The target is a VOC family protein from Bacillus.

Target sequence: MNILAVVPRLYVSDLQTHLEFYKILLEQETPHEFQMNGTHVIRFTNLLLIEELNETIKNHVAATIVIDDLNEVRKLILNYNGVMITEPIQVPTGIKMIVRHPDGNIIEYIEPTLK

Starting binder: DKEEELEEGLSYLADMSAFYAMLNRARREGGPEAEKEVKFAEGMIAMMEKEFSEFLAEVEKNQ

Co-folded model of the target and the binder:
């Protein structure tokens, strides 16, 4: 199996304070900004920056990983006593699942449909 | 549920970021599969932009 992309999701208490640092770090001057249910999110090419004022990390998905063999990942997760939060499900762009790694981190995996 | 709706939105955004990263890598590195990989990533980005736009419109309609 091959990892094709990794998109971490970073939570900060104040987007405006930190936005310039991430633009410089990632060399991206024009990320896209969105607001969903009162939550501000900045989408960089390789990272999401999410504003969250008062929550500690608990059941948040920490990253999305694009992989070319979802079933191989599922077998590995189960073999190491990880847990399927969702089973693999078909979506327009391929197959997705959300899992809890053995260490408690929650990760989304997607196997895209390649042409 | 607001938590599930937020996760759905973040999932769309993460997918778009992932496909942009794949697109940029294919353009930068080239290789025998680069044109095919570029076309694939561009198609996925276009699909995800449409899906996310529709998702956002639905979220705004519900407050």
């Amino acid at each position: 199996m091959n990892i094709l992309a990794v998109v971490p999701r970073l939570y900060v208490s104040d987007l405006q304070t930190h936005l310039e640092f991430y633009k410089i770090l990632l060399e991206q001057e024009t990320p896209h900004e969105f607001q969903m249910n009162g939550t501000h999110v900045i989408r960089f090419t390789n990272l999401l920056l999410i504003e969250e004022l008062n929550e500690t990390i608990k059941n948040h998905v920490a990253a999305t990983i694009v992989i070319d063999d979802l079933n191989e990942v599922r077998k590995l997760i189960l073999n190491y006593n990880g847990v399927m939060i969702t089973e693999p499900i078909q979506v327009p762009t391929g197959i997705k699942m959300i899992v809890r790694h053995p260490d408690g981190n929650i990760i989304e995996y997607i196997e895209p449909t390649l042409k | 549920d607001k938590e599930e709706e937020l996760e759905e939105g973040l999932s769309y955004l993460a997918d778009m970021s992932a496909f942009y990263a794949m697109l940029n890598r294919a353009r930068r590195e080239g290789g025998p599969e680069a044109e095919k990989e570029v076309k694939f990533a561009e198609g996925m980005i276009a699909m995800m932009e449409k899906e996310f736009s529709e998702f956002l419109a639905e979220v705004e309609k519900n407050q």

All structures and binding outcomes here are computed from models of the binder with the target, and none is measured.

Step 1 makes L10F in the starting binder, which serves as the first reference. Binder L10, in helix 1, rests against target strand residues V41, L48 and I50. If you make this change, predicted binding drops sharply. The variant has no reliable placement on the target. The rigid ring may be hard to fit in this version of the interface, and L10 stays.

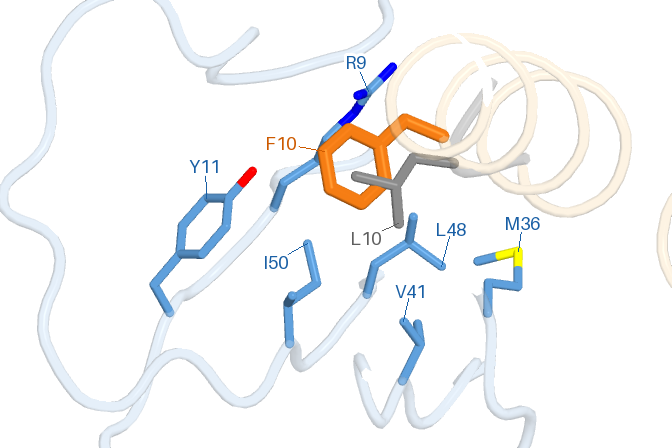
L10F overlaid on the reference pose near target V41, L48 and I50, with the old side chain gray, the new one orange and target residues blue. In every panel, a dashed line is a polar contact in that particular model; the discussion ignores those that don't recur across predictions.

Step 2, L10E, puts an acid in place of the same leucine beside target V41, L48 and I50. Modelling suggests much poorer binding than the reference. No dependable pose emerges, but burying a charge among hydrophobic side chains is a likely cost.

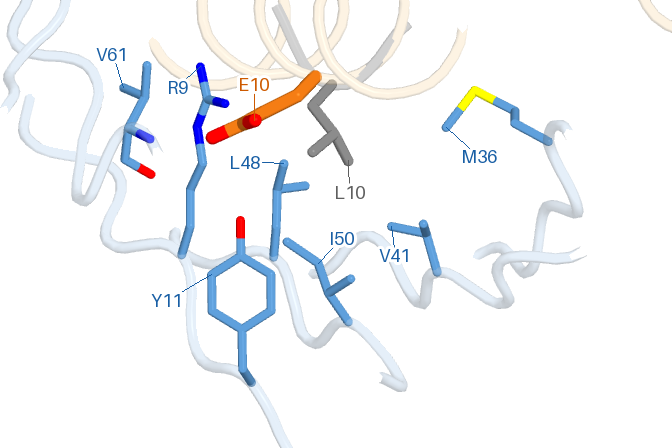
L10E overlaid on the reference pose near target V41, L48, I50 and V61.

Step 3 is S17W in helix 1. The serine touches target V7 and T45 and hydrogen-bonds to the backbone of target F44. The variant is predicted to be looser than the reference, and its placement is uncertain. Tryptophan probably needs more room than this site offers, and it lacks the serine's hydroxyl.

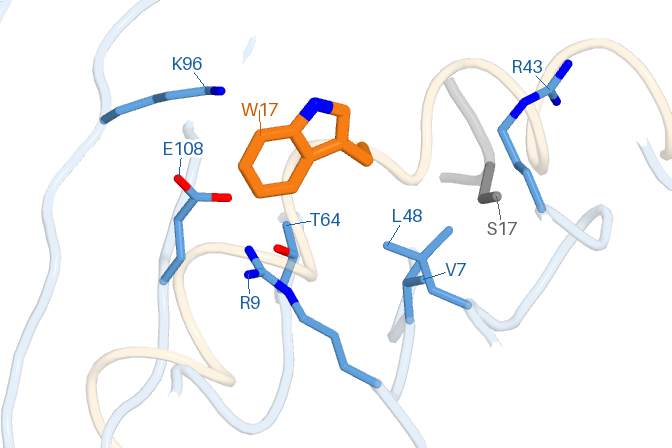
S17W overlaid on the reference pose near target V7, R43 and L48.

Step 4, L10Y, offers target V41, L48 and I50 a tyrosine instead of the leucine. By prediction, this leaves the binder holding far less tightly than the reference. There is no trustworthy pose to read, though both the ring's bulk and its polar tip could be awkward here.

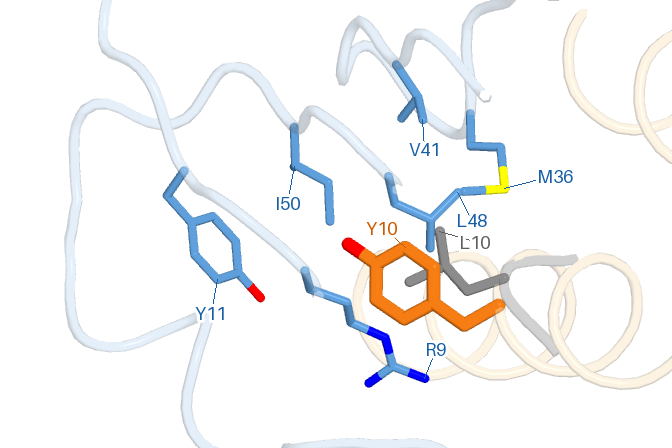
L10Y with target M36, V41, L48 and I50.

Step 5 is Y20E in helix 1, where the tyrosine lies against target R43. As far as predicted binding goes, the change is beneficial. E20 forms a salt bridge with target R43, and binder S17 gains a hydrogen bond to the same arginine. An opposite charge seems to suit the arginine better than a ring does. This variant becomes the reference.

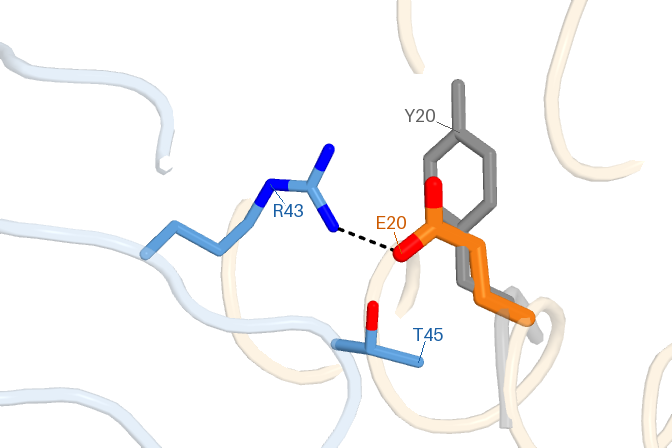
Y20E with target R43 and T45.

Step 6 is F19I in helix 1, where the ring contacts target T93 and P112. If you make this change, predicted binding goes down. I19 touches target L114 instead, and binder E20 picks up target T45. In helix 2, however, binder F40 loses target P112 and T113, and binder M47 loses target P92. The ring may help seat both helices, and it is kept.

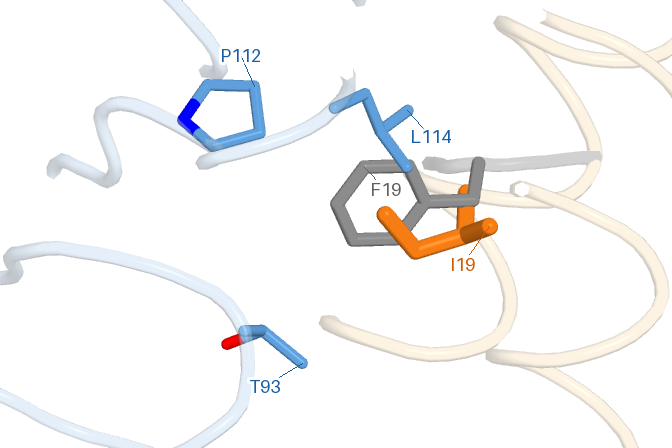
F19I with target T93, P112 and L114.

Step 7 is D15Q in helix 1. The aspartate makes a salt bridge with target K96 but also sits near the negative charge of target E108. Modelling suggests much better binding. Q15 hydrogen-bonds to target T93 and lies against target I110, while binder M22 and M48 gain target A5 and P92, respectively. Relief from repulsion, together with the new contacts, probably outweighs the lost salt bridge. D15Q joins the reference.

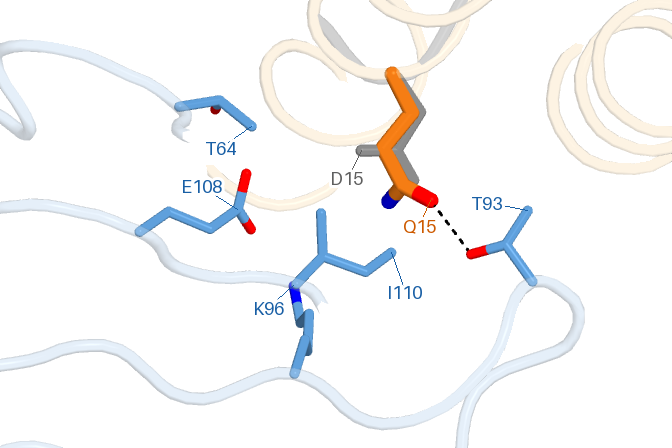
D15Q with target T93, K96, E108 and I110.

Step 8 is M22L in helix 1, where the methionine touches target L4 and A5. The variant is predicted to be on par with the reference. Leucine keeps both contacts, so either hydrophobic side chain appears to serve. M22 stays.

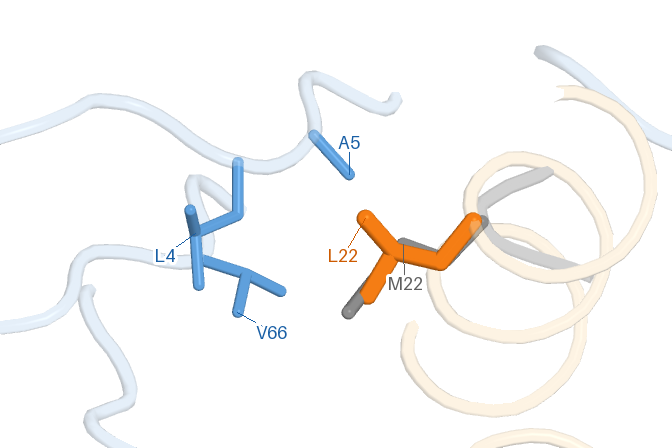
M22L with target L4, A5 and V66.

Step 9 is E7L in helix 1. The glutamate pairs with target R9 and lies close to the like charge of target E108. The change is expected to leave the binder holding about as tightly. L7 only grazes target R9 and V61, while binder K2 and E3 gain target N37 and I57, respectively. Losing an attraction and a repulsion together may roughly cancel. E7 stays.

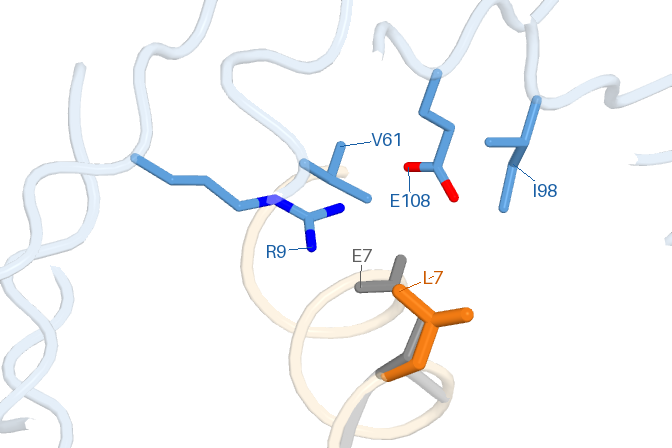
E7L with target R9, V61 and E108.

Step 10 combines L10F and A21I in helix 1. Binder L10 now contacts target M36, V41, L48 and I50, and binder A21 hardly reaches target T45. For predicted binding, the pair is beneficial, and both changes enter the reference. F10 keeps target M36, V41 and I50, gives up L48 and adds T39 and I57. I21 meets target A5 and N46. Elsewhere, binder E3 gains target I57 and binder M22 loses target A5.

Neither change is tested alone on this background, so neither can take the credit. The contrast with step 1 suggests that the fit of phenylalanine depends on the rest of the helix, which now carries Q15, E20 and I21.

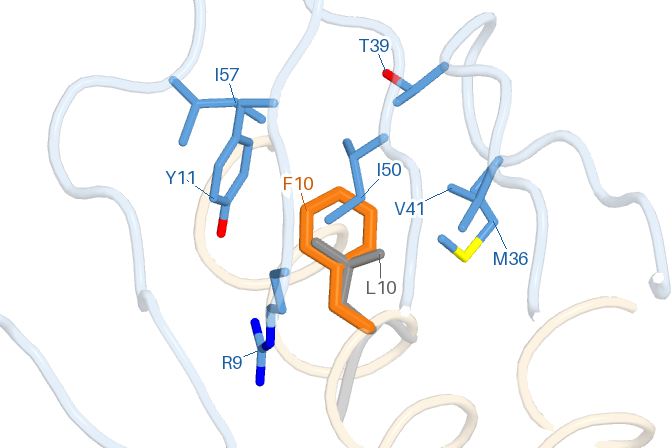
L10F with target M36, T39, V41, I50 and I57.

Step 11 is E51R in helix 2, where the glutamate leans on target P92. If you reverse this charge, predicted binding stays put. R51 still touches the proline, although binder M48 no longer does. The contact probably relies on the side chain's carbon atoms more than its charge. E51 stays.

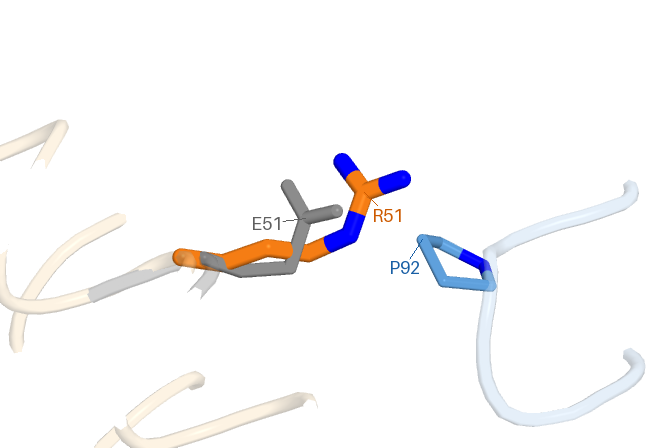
E51R with target P92.

Step 12, I21V, shortens the binder residue that meets target A5 and N46. Modelling suggests essentially unchanged binding. Valine reaches both partners, so isoleucine's extra carbon seems to add little. The reference keeps I21.

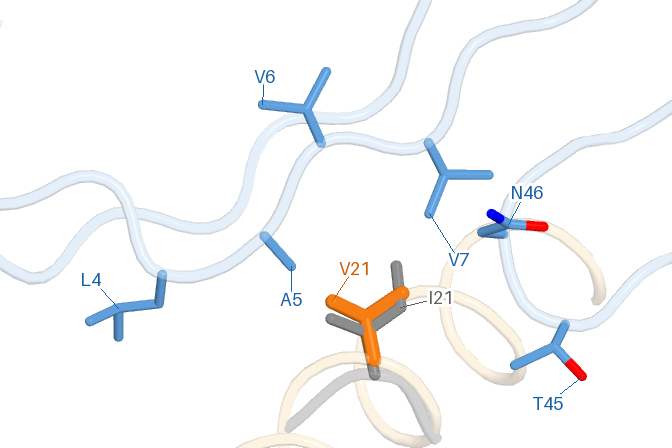
I21V with target A5, T45 and N46.

Step 13, E51I, places a hydrophobic side chain where the glutamate touches target P92. The variant is computed to be about level with the reference and is not carried forward. I51 holds the contact while binder M48 loses it, as with arginine. The position appears tolerant of quite different chemistries.

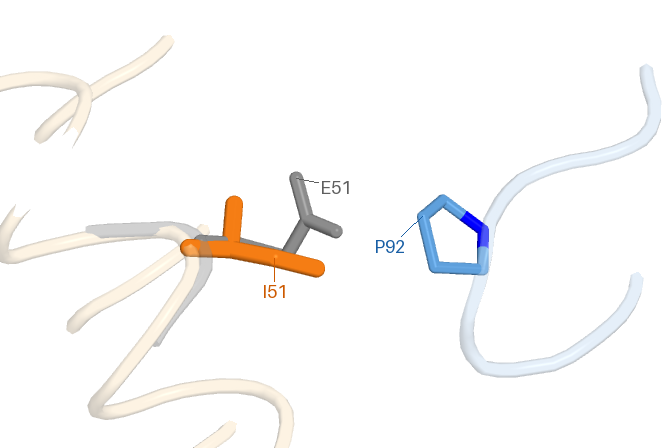
E51I with target P92.

Step 14 tries M22L on the current reference, where the methionine touches only target L4. The change is predicted to leave the binder holding about as tightly. Leucine makes the same contact and again looks like an even trade, so M22 remains.

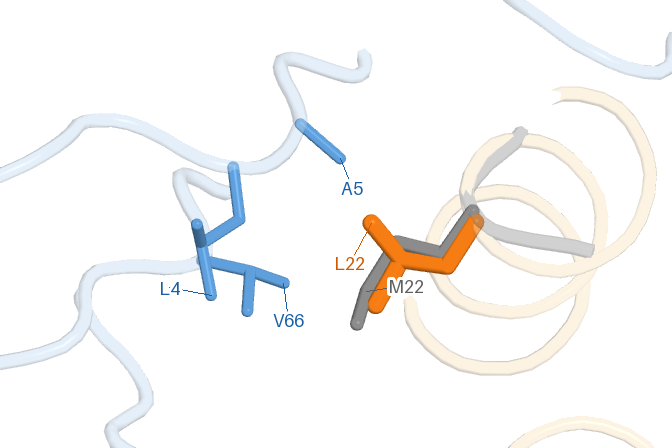
M22L with target L4, A5 and V66.

Step 15 combines A18M and E20Y in helix 1. Binder A18 just brushes target A5, V7 and V66. Binder E20 has its salt bridge with target R43, and both touches and hydrogen-bonds to target T45. As far as predicted binding goes, the pair is detrimental, and it is dropped.

M18 reaches target V66, I110 and P112, but Y20 only skims target R43 and T45. Despite some gains elsewhere, binder S17 loses its hydrogen bond to target R43, and binder F19 and M22 lose target P112 and L4, respectively. Step 5 makes the missing salt bridge a plausible cause, but the effect of A18M cannot be separated out.

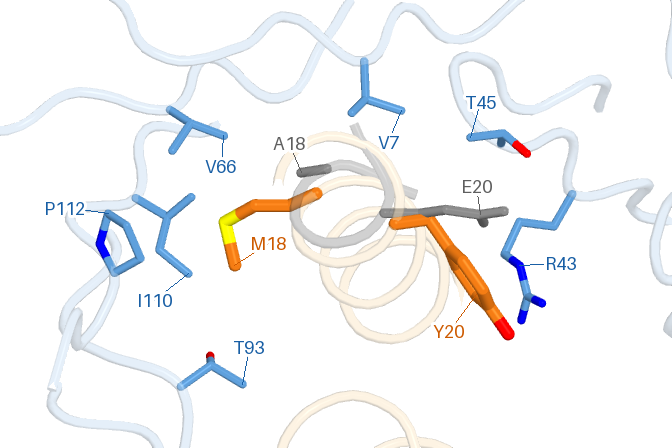
A18M and E20Y with target R43, T45, V66, I110 and P112.

Step 16 pairs M22L with L56M. Binder M22 touches target L4, and binder L56, in helix 2, touches target M36. If you make both changes, predicted binding holds steady. Each new residue keeps its partner, probably because leucine and methionine are similar in size and hydrophobicity. Neither is adopted.

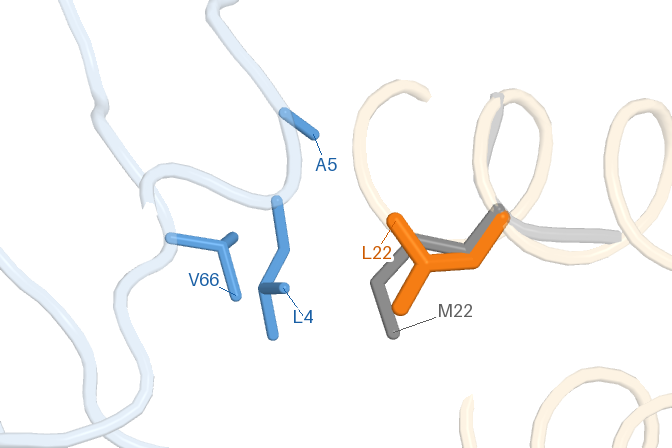
M22L with target L4, A5 and V66.

Step 17 makes L56M alone, at the leucine resting on target M36. Modelling suggests about the same binding as the reference. M56 preserves the contact, which argues against a gain and a loss masking each other in step 16. L56 stays.

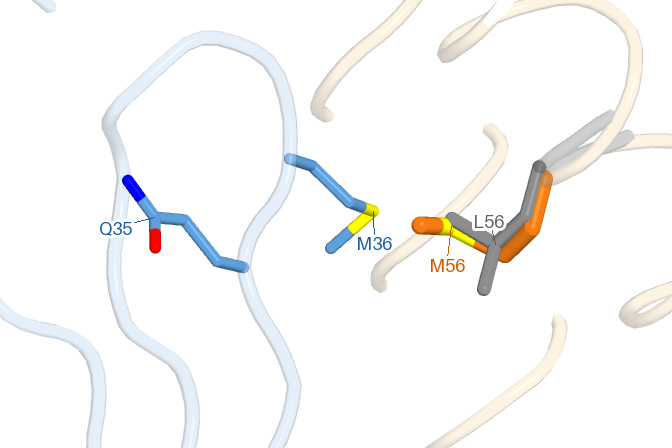
L56M with target Q35 and M36.

Step 18, F19N, replaces the ring against target T93 and P112 with a small amide. The variant is predicted to be looser than the reference. N19 finds no lasting partner on the target. Binder M22 gains target V66, but binder F40 and M48 lose target P112 and P92, respectively. As with isoleucine, removing the ring seems to disturb the packing of helix 2, and F19 stays.

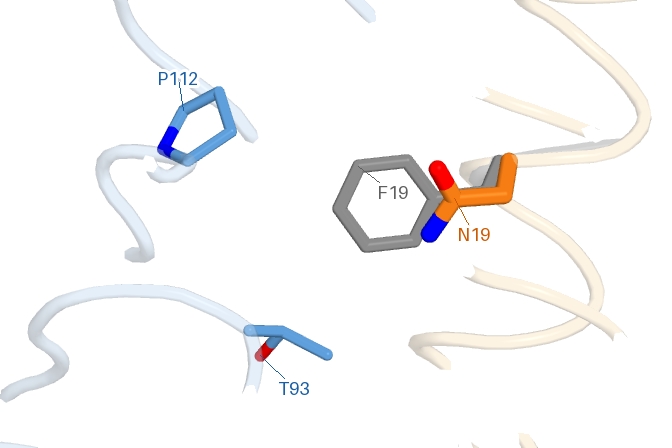
F19N with target T93 and P112.

Step 19 is M48A in helix 2, where the methionine lies on target P92 and T93. The change is expected to leave binding about as tight as the reference. A48 scarcely reaches target T93, and binder E3 loses its hold on target K58 and N59. Binder K2, A14 and F19 gain contacts with target N37, L48 and V66, respectively, which may compensate. M48 stays.

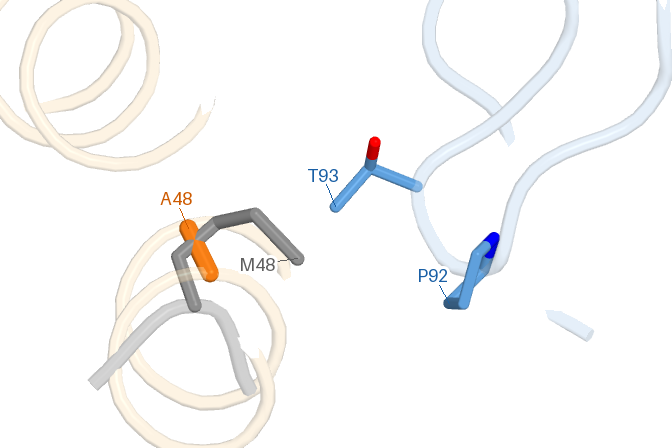
M48A with target P92 and T93.

The best design of the series is the reference from step 10. It carries L10F, D15Q, Y20E and A21I, has a confidently modelled interface, and is predicted to bind far better than the start.

Final binder: DKEEELEEGFSYLAQMSAFEIMLNRARREGGPEAEKEVKFAEGMIAMMEKEFSEFLAEVEKNQ

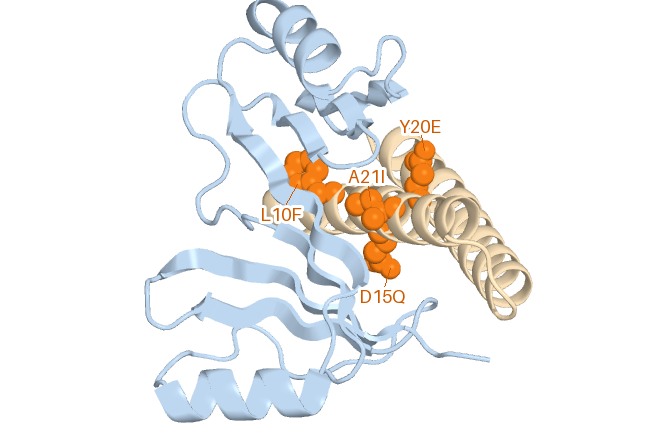
The whole final complex, with the target pale blue, the binder pale orange and the side chains that differ from the start as orange spheres.

Against this target, the predictions favor an interface carried mainly by binder helix 1. Position 10 needs a hydrophobic side chain against target V41 and I50, with binder L13 packing alongside. Leucine serves there, while phenylalanine is favored only in the company of Q15, E20 and I21. Position 15 does better with neutral glutamine than with aspartate near target E108, and position 20 does better with glutamate than with tyrosine facing target R43. A small hydrogen-bonding serine suits position 17, and phenylalanine at 19 covers target T93 and P112. At 21, isoleucine and valine do about equally well against target A5 and N46.

Binder positions 7, 22, 48, 51 and 56 accept the changes tried with little predicted effect. The predictions disfavor glutamate or tyrosine at 10 and tryptophan at 17, at least in the starting binder, as well as replacing the ring at 19 with isoleucine or asparagine.